# Reading a nanobody interface on an archaeal Toprim domain protein

The target is a Toprim domain-containing protein from Archaea: MEEAEEILGEIERLKESGKAVVAEGIKDLAALKKLGLKNIYIISAPLFEVCEKIGENNDETAILTDLDREGKLLYSKIKENLTRLGVKIDDRLRERLFRTKLVHMQGLDTYIENLMSS

The starting binder is a nanobody (VHH): EVQLVESGGGLVQPGGSLRLSCAASGFINFSNSDIGWVRRAPGKGEELVARIDPSDGSTSYADSVKGRFTISADISKNTAYLQMNSLRVEDTAVYYCARGILLLRRGRIYALYWGQGTLVTVSS

A model of the two together, with the target as the first chain:
């Protein structure tokens, strides 16, 4: 309950700010949309193209790749590209999620619901 | 500090009308998150009556109130409204303004922010 409220608080902050959110794919997009996030980019093209598109329209981005080894590598590549384009990185939600047992973003909505079902 | 303050409740006869208001303050951007009305009656569970996304004006309603209730928002005043027409005795409840609403499995409702509630009594 307390953990879920903290995660939902960070999600609400992202919603209200209108910042871009980067996710890996369509299942991640579906989970994030269910939680109310709207300005979501997925990696559906070469990474530099996605990052350029983000940079054209956004000053700050949250990167929500998976929390496993591959997701961390992808995070680093996305961060490098966005930073070069002058885009600030919002790590607050990602850092909170590392304190959980969650690994894959596509399961974030279910993870939160399970915490709240007690 | 964020606040949601409801007003407009009261006693009304069946078939009458009321308009509830929810004044929001302290939020970063009023239009970028949803606002809605949740009602609770004694001995009953909670019900999400109406919800609006102020950014695009999209709305949703509980089946029990469709055609009778209308939710709206005035972004310039950071205020949401619930126009309640053709009121029935079963509409008697405490009405809460809520923001950051998440619909959970089995019809449960969560919200990050809640108002204090305003009582609507429908009685002859």
């Amino acid at each position: 309950m307390e953990e879920a409220e903290e995660i939902l608080g960070e999600i609400e902050r992202l919603k209200e700010s209108g910042k871009a959110v980067v996710a890996e794919g369509i299942k991640d997009l579906a989970a994030l949309k269910k939680l109310g996030l709207k300005n979501i980019y997925i990696i559906s093209a070469p990474l530099f193209e996605v990052c350029e598109k983000i940079g054209e329209n956004n000053d700050e981005t949250a990167i929500l790749t998976d929390l496993d080894r591959e997701g961390k590598l992808l995070y680093s590549k996305i961060k490098e590209n966005l930073t070069r384009l002058g885009v600030k990185i919002d790590d607050r939600l990602r850092e909170r999620l590392f304190r959980t047992k969650l690994v894959h973003m596509q399961g974030l909505d279910t993870y939160i619901e399970n915490l709240m079902s007690s | 500090e964020v606040q949601l303050v409801e007003s407009g409740g009261g006693l009304v006869q069946p078939g009458g009308s009321l308009r509830l208001s929810c004044a929001a303050s302290g939020f970063i951007n009023f239009s970028n998150s949803d606002i809605g009305w949740v009602r609770r009656a004694p001995g009953k569970g909670e019900e999400l009556v109406a919800r609006i996304d102020p950014s695009d004006g999209s709305t949703s309603y509980a089946d029990s109130v469709k055609g009778r209730f209308t939710i709206s928002a005035d972004i310039s005043k950071n205020t949401a409204y619930l126009q309640m027409n053709s009121l029935r005795v079963e509409d008697t409840a405490v009405y809460y303004c809520a923001r950051g609403i998440l619909l959970l499995r089995r019809g449960r409702i969560y919200a990050l922010y809640w108002g204090q509630g305003t009582l609507v009594t429908v009685s002859s």

The site is mostly helical. It combines the target's charged E12, K15, E16, K38 and E113 with its nonpolar L8, L35 and M116. The nanobody's CDR1 loop faces target residues 12 to 16, CDR2 meets the target's K38, and CDR3 spans helices from both ends of the target chain. Residues are numbered sequentially along each chain, without an antibody numbering scheme.

Each step ranks a variant carrying one mutation against the working design, the best so far. Every structure and every gain, loss or tie is a computed estimate, not a measurement.

## CDR1 and the CDR3 contacts along the first helix

Problem: Is binding impaired by N32D?

Solution: Yes, it is predicted to be impaired. In CDR1, N32 rests against the target's E16 and hydrogen bonds to its backbone. With aspartate, the model finds no reliable pose. The likely trouble is that aspartate lacks the amide's hydrogen bond donor and puts a negative charge beside a glutamate. N32 stays.

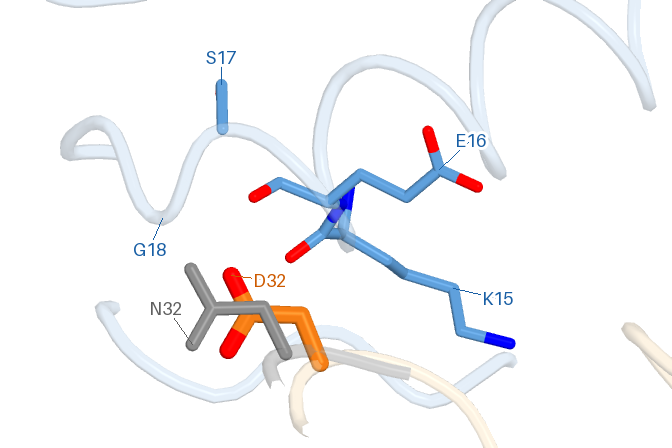
N32D near target K15, E16, S17 and G18, with the old side chain in gray, the new one in orange and target residues in blue. In every panel, a dashed line is a polar contact in that particular model; a bond that most other predictions lack is treated as absent in the text.

Problem: If the working design acquires L102Y, which way does binding move?

Solution: Sharply upward, by prediction. In CDR3, leucine touches the target's L8 and L35. Tyrosine lies against target L8, E12 and M116 and hydrogen bonds to E12. A large ring with a polar tip plausibly suits this border between greasy and charged surface. The binder's N32 also gains a bond to the backbone of target K15, although its L104 and R105 each lose a contact with target E113. L102Y is carried forward.

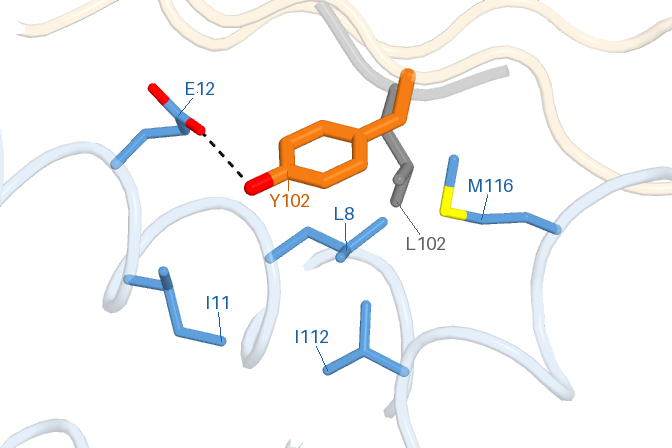
L102Y among target L8, I11, E12, I112 and M116, with the old binder laid onto the new pose.

Problem: Weaker or stronger: the binder with L112Y?

Solution: Neither, as modelled. This CDR3 leucine contacts the target's E12 and R13, while tyrosine contacts G9 and E12. The ring seems to trade one patch of helix for another, and the working design keeps leucine.

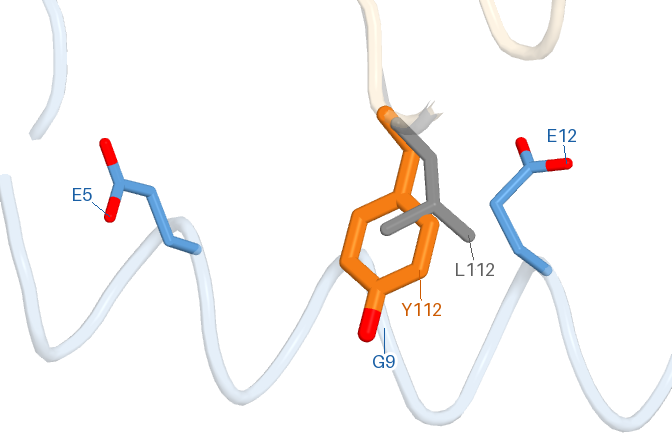
L112Y beside target E5, G9 and E12, with the old binder overlaid on the new pose.

Problem: Does S31G strengthen binding to the target?

Solution: Yes, predicted binding strengthens. Neither serine nor glycine at this CDR1 position has a lasting target contact. Elsewhere, the binder's R105 regains its backbone hydrogen bond to target E113, and its D34 comes near the like-charged target E12. These shifts offer no clear explanation, though glycine's flexibility may help the loop settle. S31G joins the working design.

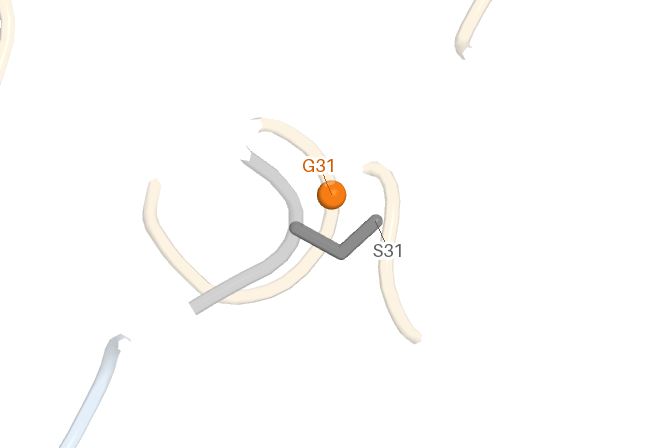
S31G, with the old binder laid onto the new pose and no target residue close enough to draw.

## CDR3 across the two ends of the target

Problem: So if I introduce Y102I, does binding go down?

Solution: Yes, computed binding drops steeply. In the working design's current model, Y102 sits against the target's L8 and L35, and isoleucine touches the same pair. The contacts alone don't explain the gap, but a short, branched side chain may fill the space less well than a ring. Y102 stays.

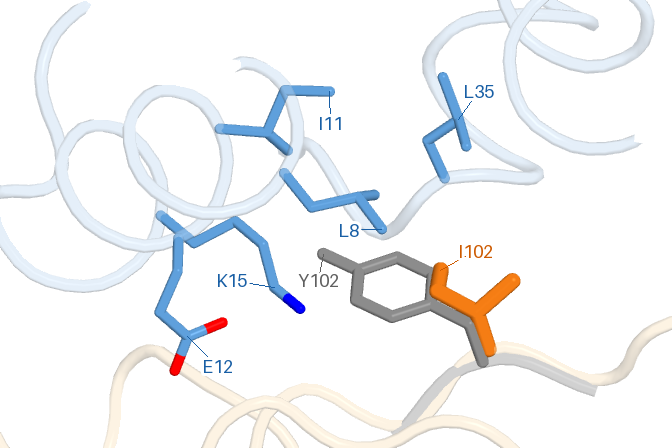
Y102I with target L8, I11, E12, K15 and L35.

Problem: Would you say R108Y hurts or helps binding?

Solution: It hurts, according to the prediction. R108, in CDR3, donates a hydrogen bond to the backbone of the target's M116, whereas tyrosine finds no consistent partner. Arginine's long, flexible reach probably matters here, and it is retained.

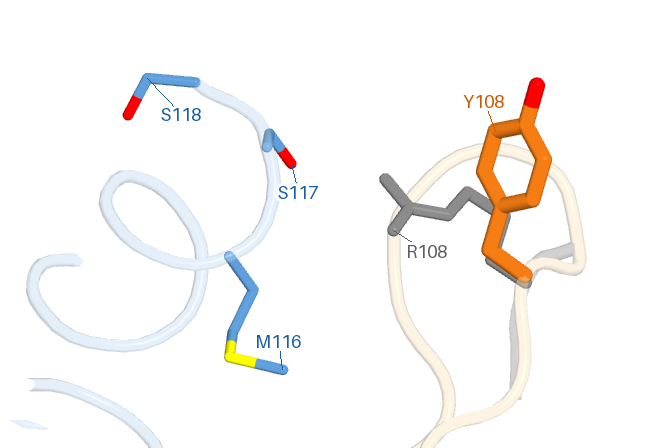
R108Y near target M116, S117 and S118.

Problem: Is binding impaired by L104F?

Solution: Not at all; it is predicted to be enhanced. Leucine at this CDR3 position reaches only the target's M116, while phenylalanine covers I112, E113 and M116. The broad ring appears to fit more of this helix. The binder also gains an S55 hydrogen bond to target K38 and an R108 contact with target M1, while its F27 and L112 lose touch with target E16 and G9, respectively. L104F is carried forward.

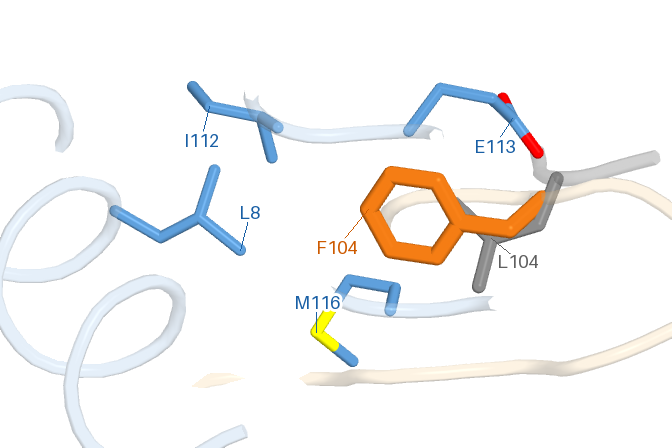
L104F beside target L8, I112, E113 and M116.

Problem: Suppose the working design acquires G100K. Which way does binding move?

Solution: Far downward, the model suggests. G100, in CDR3, only grazes the target's E12, and the lysine variant cannot be placed with confidence. A positive charge near glutamates looks attractive, but there may be no room for it, or the loop may need glycine's backbone freedom. Glycine remains.

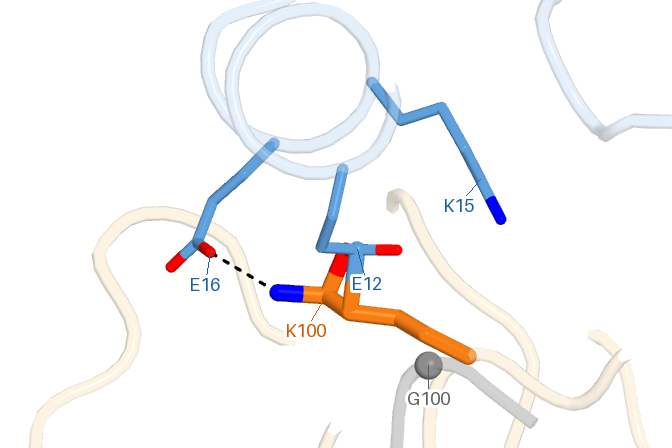
G100K near target E12, K15 and E16.

Problem: Weaker or stronger: the binder with F104H?

Solution: Much weaker, by prediction. Histidine keeps the contact with target M116 but gives up I112 and E113. New contacts elsewhere, including a salt bridge from the binder's R99 to target E12, do not compensate. A smaller, more polar ring seems a poor match for this surface, so F104 stays.

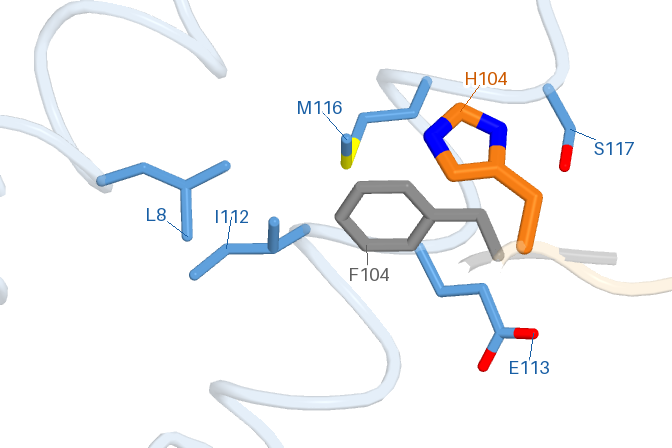
F104H with target L8, I112, E113, M116 and S117.

Problem: Does R108N strengthen binding?

Solution: No, modelled binding gets far weaker. The binder's R108 now lies against the target's M1 and M116, and asparagine holds on to neither. It is probably too short to span the distance. The working design is unchanged.

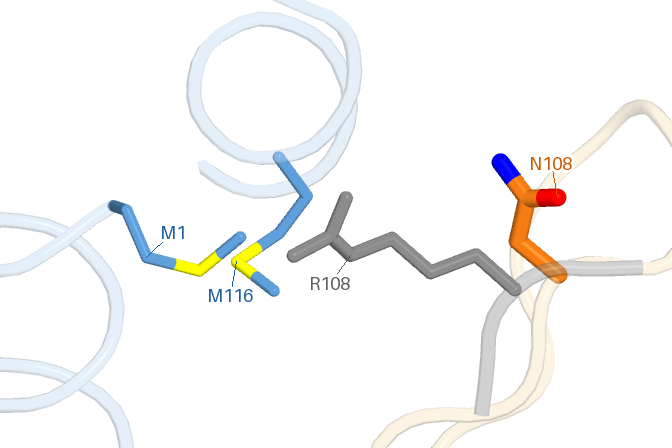
R108N near target M1 and M116.

## Around the target's E16

Problem: So if I introduce N32K, does binding go down?

Solution: Yes, it is expected to drop. The binder's N32 hydrogen bonds to the backbone of target K15 and E16. Lysine still leans on E16 but makes neither bond, and the binder's N29 loses its own bond to that backbone. Since both a negative and a positive replacement fare worse, the fit of the neutral amide is probably what counts. N32 is kept.

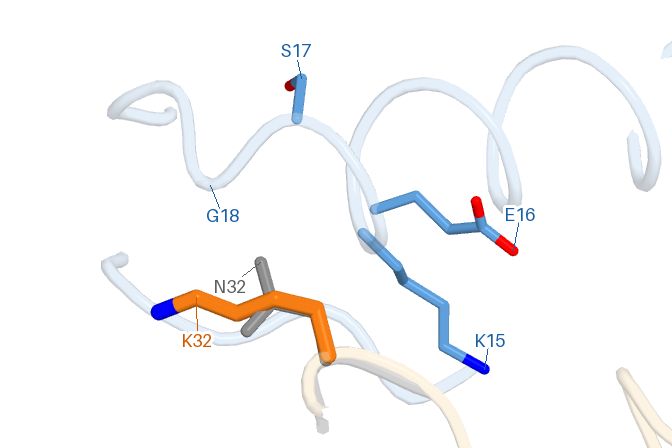
N32K beside target K15, E16, S17 and G18.

Problem: Would you say R99D hurts or helps?

Solution: It hurts predicted binding badly. At the base of CDR3, R99 forms a salt bridge with the target's E16. The aspartate variant yields no trustworthy pose, plausibly because reversing the charge turns attraction into repulsion. R99 stays.

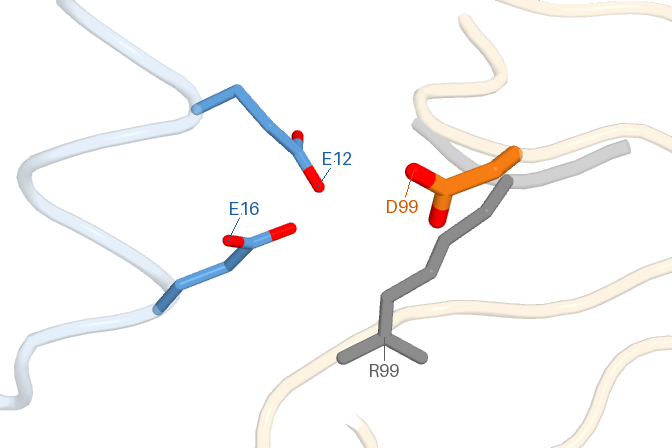
R99D with target E12 and E16.

## The middle of CDR3

Problem: Is binding impaired by F104V?

Solution: Yes, severely, as computed. Of phenylalanine's three target partners, valine retains only M116. More distant links also go, including the salt bridge from the binder's D34 to target K15. With leucine, histidine and valine all ranking below phenylalanine, this position seems to need both size and nonpolar character. F104 remains.

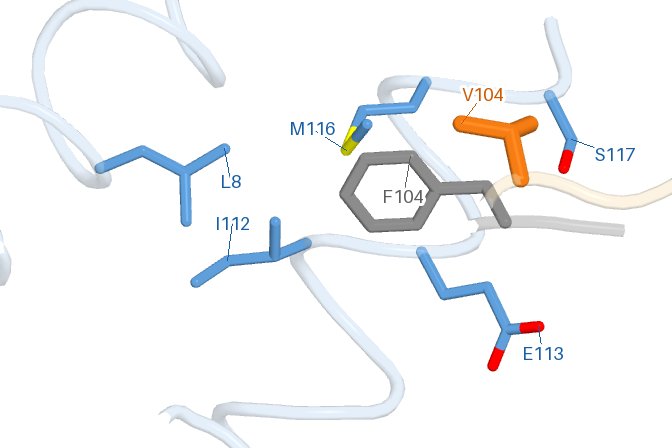
F104V among target L8, I112, E113, M116 and S117.

Problem: If the working design acquires R108S, where does binding go?

Solution: A long way down, by prediction. Serine makes no stable contact, so the packing against target M1 and M116 disappears. Tyrosine, asparagine and serine can all form hydrogen bonds, yet none engages the target, which suggests that arginine's reach, and perhaps its charge, is needed. R108 is kept.

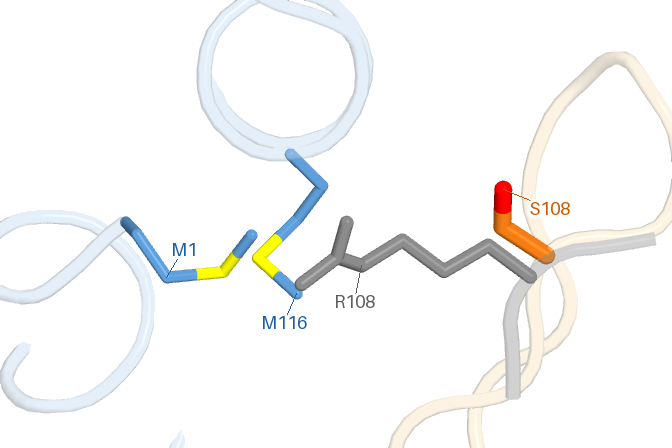
R108S near target M1 and M116.

Problem: Weaker or stronger: the binder with L103F?

Solution: Weaker, in the model. Although it sits between the binder's Y102 and F104, position 103 has no persistent target contact with either side chain. The binder's R108 does lose touch with target M1, so the extra bulk may act indirectly by shifting the loop. Leucine stays.

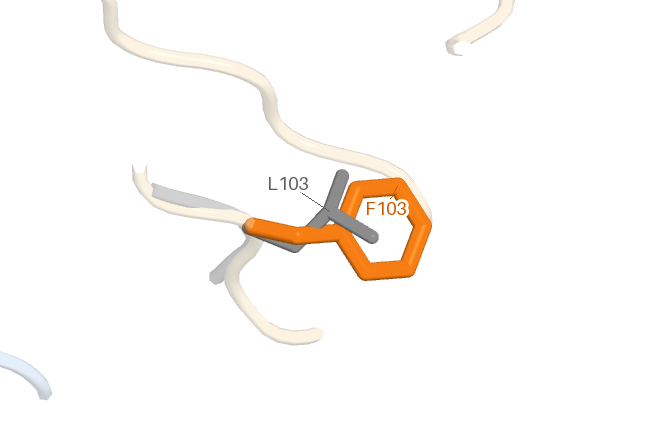
L103F, with no target residue near enough to be drawn.

## CDR2 and the target's K38

Problem: Does D53Q strengthen binding?

Solution: No, predicted binding stays about the same. In CDR2, D53 forms a salt bridge with the target's K38, which glutamine merely brushes. The binder also loses its D34 bridge to target K15 and its R108 contact with target M1, while its Y102 gains a hydrogen bond to K15. That bond may offset the losses, or these salt bridges may add little. D53 is retained.

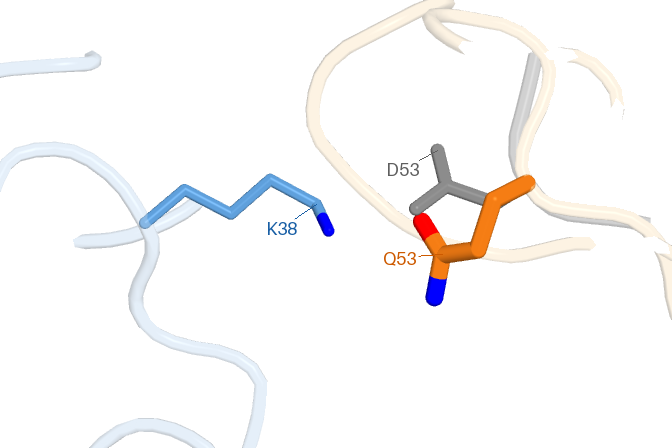
D53Q beside target K38.

## What this target wants from a binder

The best design of the series carries S31G + L102Y + L104F. It ranks far above the start, and its predicted interface is a confident one.

Its sequence is: EVQLVESGGGLVQPGGSLRLSCAASGFINFGNSDIGWVRRAPGKGEELVARIDPSDGSTSYADSVKGRFTISADISKNTAYLQMNSLRVEDTAVYYCARGIYLFRRGRIYALYWGQGTLVTVSS

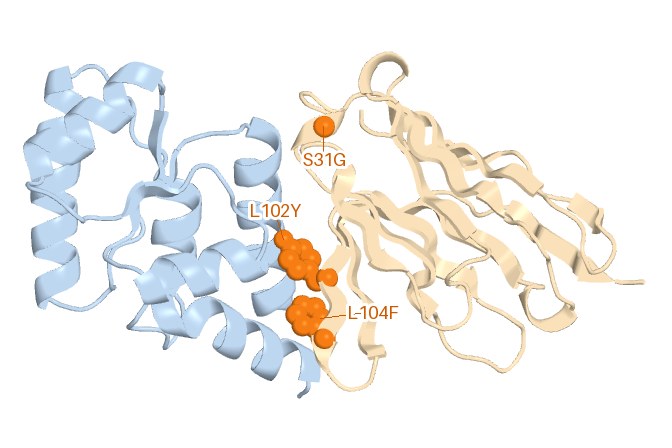
The whole final complex, with the target in pale blue, the binder in pale orange and the side chains that differ from the start as orange spheres.

The predictions favor large aromatic side chains at two binder positions: tyrosine at 102 and phenylalanine at 104. In the final model, Y102 covers the target's L8 and L35 and hydrogen bonds to the L35 backbone, while F104 spreads over target I112, E113 and M116. Every smaller residue tried at either position ranks lower. Rings are no general remedy, however, since tyrosine brings nothing at binder position 112 and phenylalanine costs predicted binding at 103.

Around this core, the models favor the binder's R108 reaching to target M1 and M116, its R99 pairing with target E16, and its neutral N32 bonding to the backbone of target K15 and E16. Glycine is preferred at binder positions 31 and 100, possibly for flexibility or space, while position 53 tolerates glutamine. The binder's S33, R105 and Y110 also line the interface, though no step tests them.

The predictions argue against shrinking the side chains at binder positions 102, 104 or 108, placing either charge at 32, reversing the charge at 99, or putting lysine at 100.